The binder covered an exposed strand of bacterial ribosome-recycling factor and the loops and short helices around it. This surface offered a free backbone edge for strand pairing, with prolines, charged side chains and a tryptophan nearby.

Target sequence: MDYKEIINKIRPELDKVIDFLERELAKIRTGRASPSLVEDVIVDCFGQNFPLKQLAAISIPEPKKILIQPWDKSYIAGIISALEKTGIGANPILDKDVIRIELPPLNEEYRKELLRLLSQRQEDARKTIRRWREEAWDEIQEGERAGKIREDDKFRGKDELQKLVDEYNEKIENLGEKKKQEILI

Starting binder: MTKIEISKRLKIHIEVFDNGIEVYIEYDNGDYEYMLLFYLGKNPPVNRENLAKILEKKLKELYELIEADEQ

All structures and binding effects here were computed, not measured, and may be mistaken.

At the start, the binder's fourth strand paired with the target's backbone, M35 with target I60 and L37 with target I58. The binder's helix lay over target Q69 and W71.

## Variant 1

N29L+L37K+I54V was predicted to bind more tightly than the start and became the running best. On the fourth strand, K37 kept leucine's backbone pairing and its packing on target P35 and E39, gave up packing on I58, and added a salt bridge to E39. Lysine plausibly suited this spot by combining a nonpolar stem with a positive tip, though its effect was not isolated. The helix's V54 still touched target Q69 and W71, while loop position 29 had no stable contact before or after.

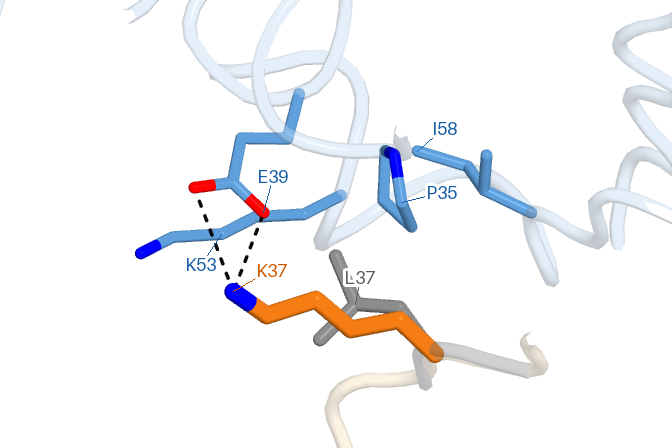
L37K beside target P35, E39, K53 and I58, with the old side chain gray, the new one orange and the target blue. Throughout, dashed lines are the polar contacts of just the one model drawn; the text follows the consensus of the predictions, so the two can differ.

## Variant 2

With Y34F+L36A+L51V, predicted affinity fell. F34 kept target P61 but lost tyrosine's contact with I60. A36 on the strand and V51 on the helix still reached target S59 and W71, respectively, although the smaller side chains may have covered them less well.

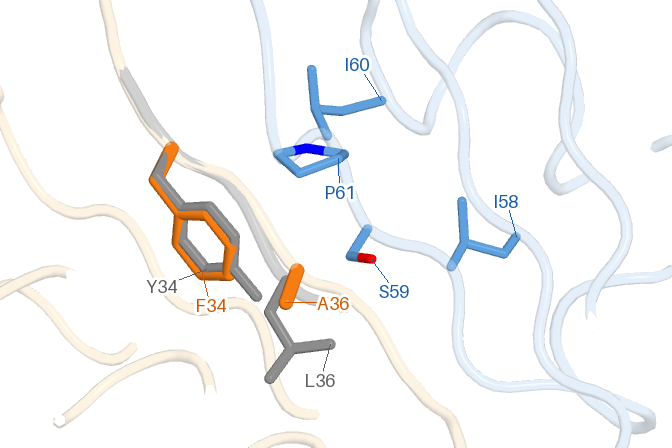
Y34F+L36A near target I58 to P61, with the old binder laid onto the new pose.

## Variant 3

Y32W+Y39F+L51I scored level with the running best and was not kept. In the loop before the fourth strand, W32 traded tyrosine's hydrogen bond to the backbone of target P61 for packing on that proline, retaining E62 and P63. F39 added target K53 to its Q54 contact, and I51 stayed on W71. Binder P44 slipped off target F50 and L55, so gains and losses may have cancelled.

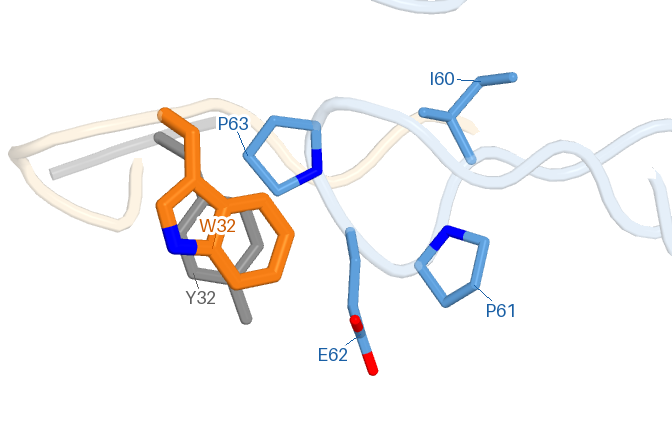
Y32W near target I60 to P63, with the old binder laid onto the new pose.

## Variant 4

Y34I+L36F+N47D underperformed in silico. F36 reached target A57 as well as S59, but I34 lost I60, and binder Y32 lost its hydrogen bond to P61. Loop residue 47 gave up a marginal contact with target D72. Looser contact around the target's strand end may have outweighed the added ring.

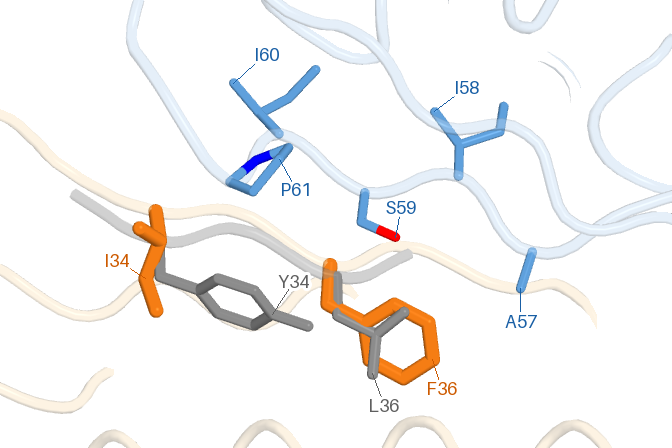
L36F+Y34I along target A57 to P61.

## Variant 5

Predicted affinity dropped sharply for Y32R+K37R+L55G. R37 reproduced lysine's contacts, including the salt bridge. Binder R32, however, held only target P63, and G55 hardly reached W71. Glycine removes packing surface and tends to destabilize helices, so these two sites seemed the likelier causes.

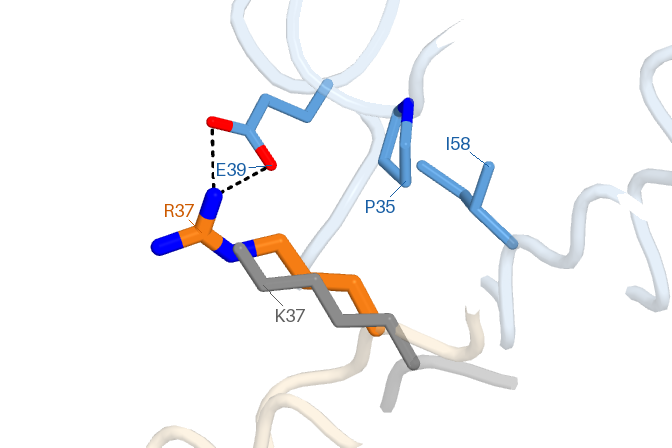
K37R beside target P35, E39 and I58.

## Variant 6

Y32V+K37V+V46K scored far below the running best. V32 lost target P61 and E62, while V37 kept its backbone pairing but no longer reached E39. K46, in the loop before the helix, left target W71 and made a backbone hydrogen bond to Y75. Contacts thus thinned at several separate sites.

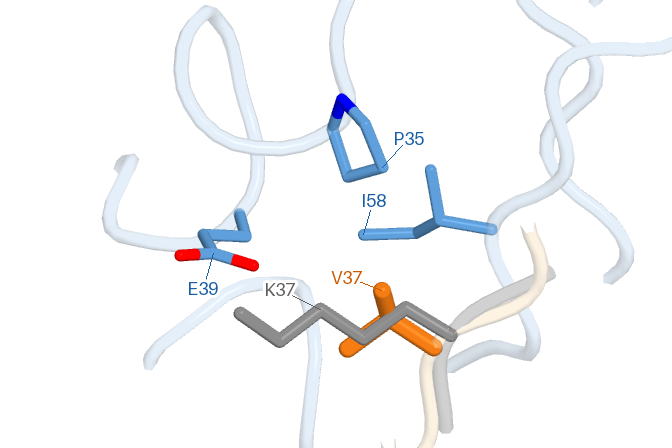
K37V beside target P35, E39 and I58.

## Variant 7

K37L+N50T+L51A left predicted affinity essentially unchanged, and the running best stood. L37 exchanged the salt bridge for packing on target I58, suggesting that the charge pair was not indispensable. On the helix, T50 lost a faint contact with target D72. A51 still touched W71, although binder L55 no longer did.

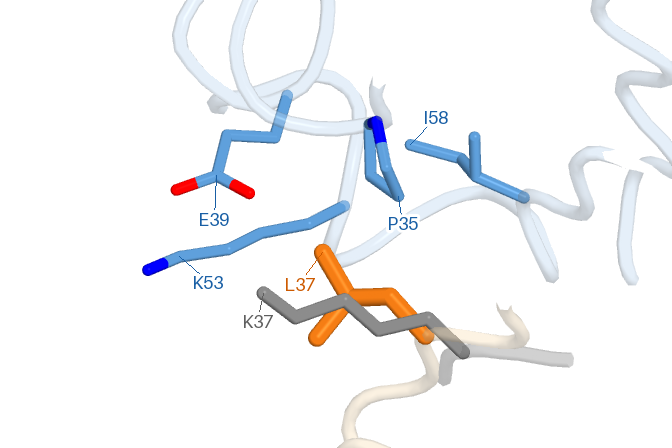
K37L beside target P35, E39, K53 and I58.

## Variant 8

L36F+K37R+L55R was predicted to bind much more weakly. The complex could not be placed reliably, so no new contacts could be read. F36 and R37 had each appeared in interpretable complexes, which cast some suspicion on putting a charge at 55, where leucine had met target W71.

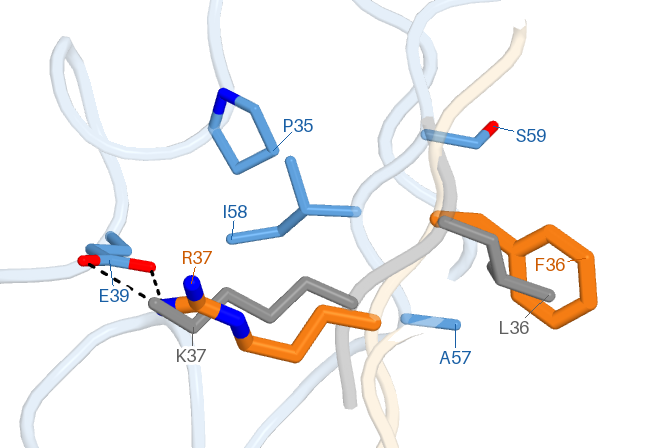
K37R+L36F near target P35, E39 and A57 to S59.

## Variant 9

Predicted affinity rose with Y32W+L51I+K57D, which became the running best, retaining the changes from variant 1. W32 again lay across target P61, E62 and P63, a proline-rich patch well suited to a broad aromatic ring. I51 stayed on W71, and the helix's D57 hydrogen-bonded to Q69, as lysine had. Binder Y34 gained target S59, and binder K58 gained A57. Since Y32W+L51I had been neutral alongside Y39F, the gain might have reflected K57D, keeping Y39, or the combination.

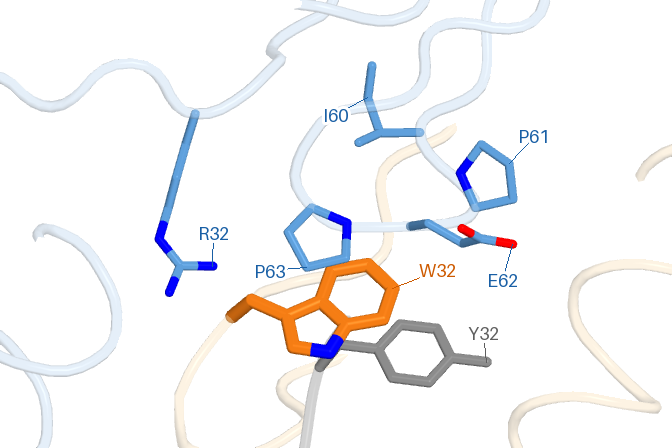
Y32W near target R32 and I60 to P63.

## Variant 10

E33D+K37R+E61D scored below the new running best. On the helix, the shorter D61 lost glutamate's hydrogen bond to target S59 and its packing on P61. R37 kept the salt bridge but approached the like charge of target K53. Either could have been costly, whereas strand position 33 only grazed target I60 before and after.

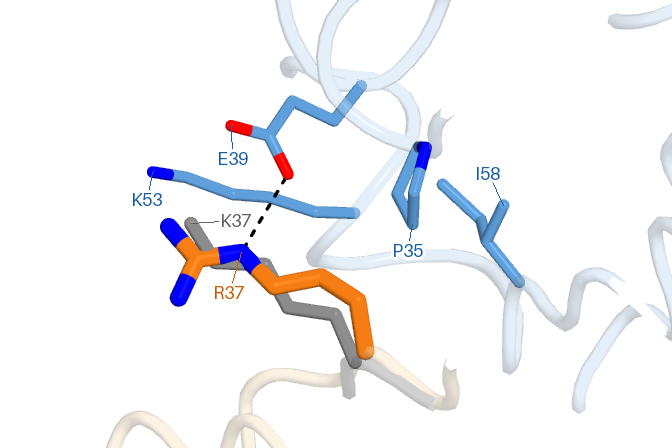
K37R beside target P35, E39, K53 and I58.

## Variant 11

Predicted affinity was lower for E33D+K37E+L55V. E37 preserved the packing and backbone pairing but set a negative charge against target E39, probably turning attraction into repulsion. V55 still touched target W71 and D33 remained peripheral, while binder D57 lost its bond to Q69.

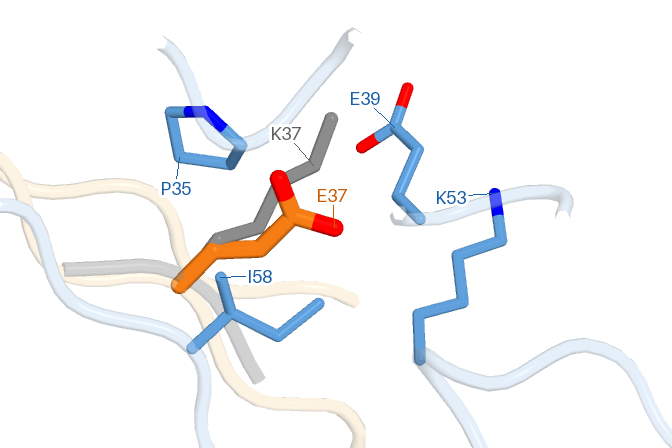
K37E beside target P35, E39, K53 and I58.

## Variant 12

W32D+K37I+V54H underperformed badly in silico. D32 formed a salt bridge with target R32 but abandoned P61 and E62. I37 gained target I58 and lost E39, while H54 added a hydrogen bond to the backbone of P70. The new polar contacts apparently did not make up for what was lost.

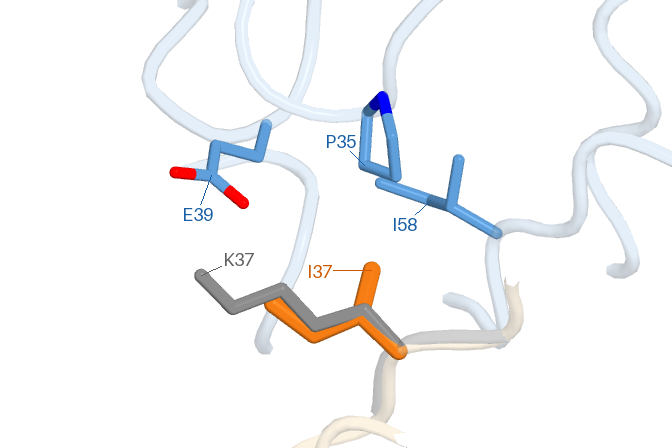
K37I beside target P35, E39 and I58.

## Variant 13

For Y34S+L36Y+E61S, predicted affinity fell steeply. Tyrosine 34 had spanned target S59, I60 and P61, whereas serine merely brushed I60, and binder S61 made no lasting contact. Y36 added target A57, but the two truncations probably left the end of the target's strand poorly covered.

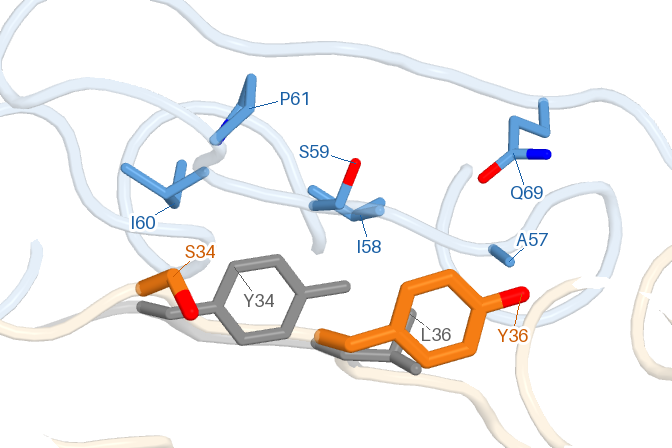
L36Y+Y34S near target A57 to P61 and Q69.

## Variant 14

E33D+I51F+E61I scored well below the running best. Binder I61, unable to hydrogen-bond through its side chain, lost both target S59 and P61. D33 stayed marginal. F51 remained on target W71, but binder L40 left that ring, perhaps because the bulkier residue disturbed the local fit.

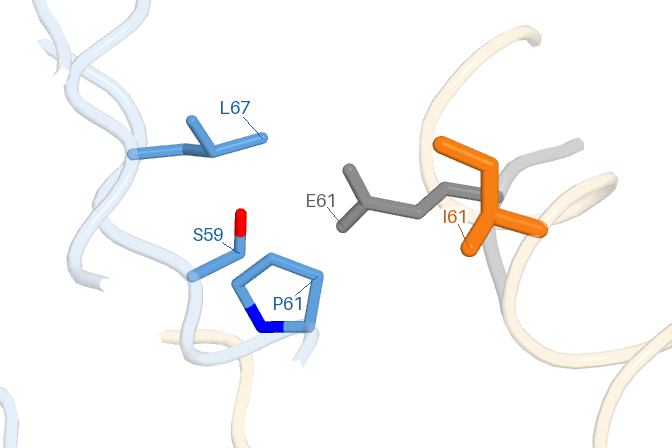
E61I near target S59, P61 and L67.

## Variant 15

M35Y+N50E+L55W was predicted to bind far more weakly. N50 had hydrogen-bonded to target D72, and glutamate brought a like charge there instead. Y35 preserved methionine's contacts with target P35 and I60, and W55 stayed on W71. Repulsion and crowding by the larger rings were both plausible causes.

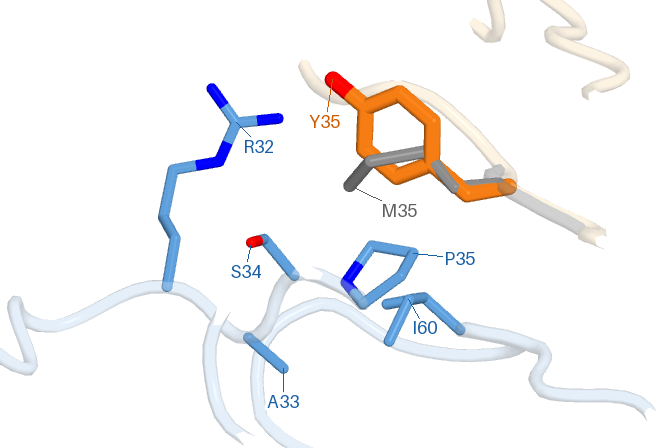
M35Y beside target R32 to P35 and I60.

## Variant 16

E33V+V46L+L65W gave a much lower predicted affinity. V33 remained peripheral, L46 kept target W71 and Y75, and W65 on the helix lost leucine's slight contact with P61. Binder K58 stopped packing on target A57 and S59, but these modest shifts did not explain so large a fall.

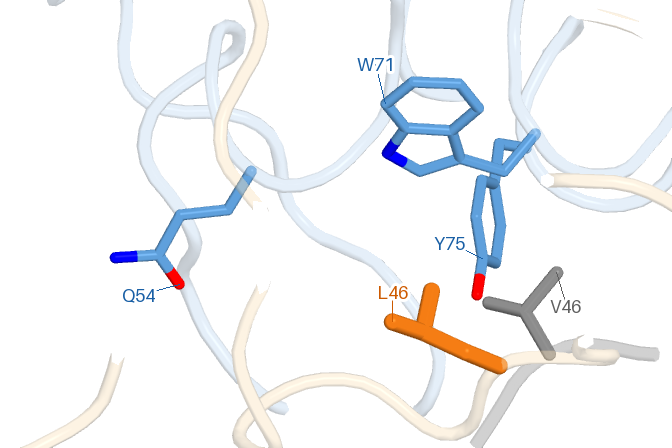
V46L beside target Q54, W71 and Y75.

## The final design

Variant 9 was the best overall, carrying N29L+Y32W+L37K+L51I+I54V+K57D. It scored far above the start, with a confidently predicted interface.

Final binder: MTKIEISKRLKIHIEVFDNGIEVYIEYDLGDWEYMLKFYLGKNPPVNRENIAKVLEDKLKELYELIEADEQ

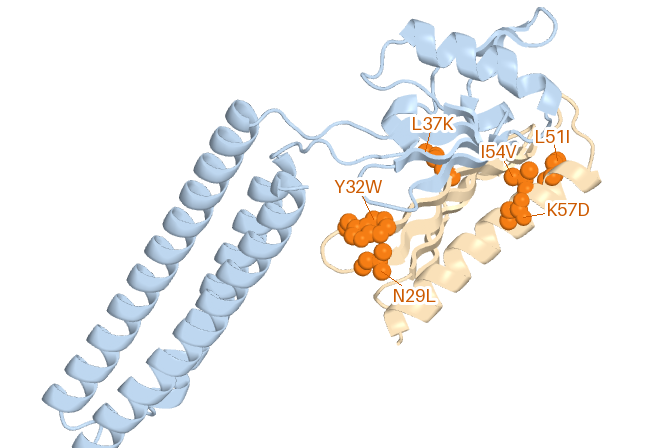
The final complex, with the target pale blue, the binder pale orange and side chains that differ from the start as orange spheres.

## What the target wants

The predictions favored a binder strand paired through positions 35 and 37 with target I60 and I58. Beside it, they favored tryptophan or tyrosine at 32 over target P61 to P63, and tyrosine at 34 across S59 to P61. Lysine at 37 complemented target E39, although leucine was tolerated in one combination.

Around target W71, the preferred setting was nonpolar: binder F38, L40, V46, I51, V54 and L55. Polar helix residues completed the interface, with N50 bonding to target D72, D57 to Q69, and K58 and E61 to S59.

The predictions argued against acids facing target E39 or D72, arginine at 37, nonaromatic residues at 32 or 34, and replacing binder L55 or E61. Because changes always came in groups, these preferences remained inferences about individual positions.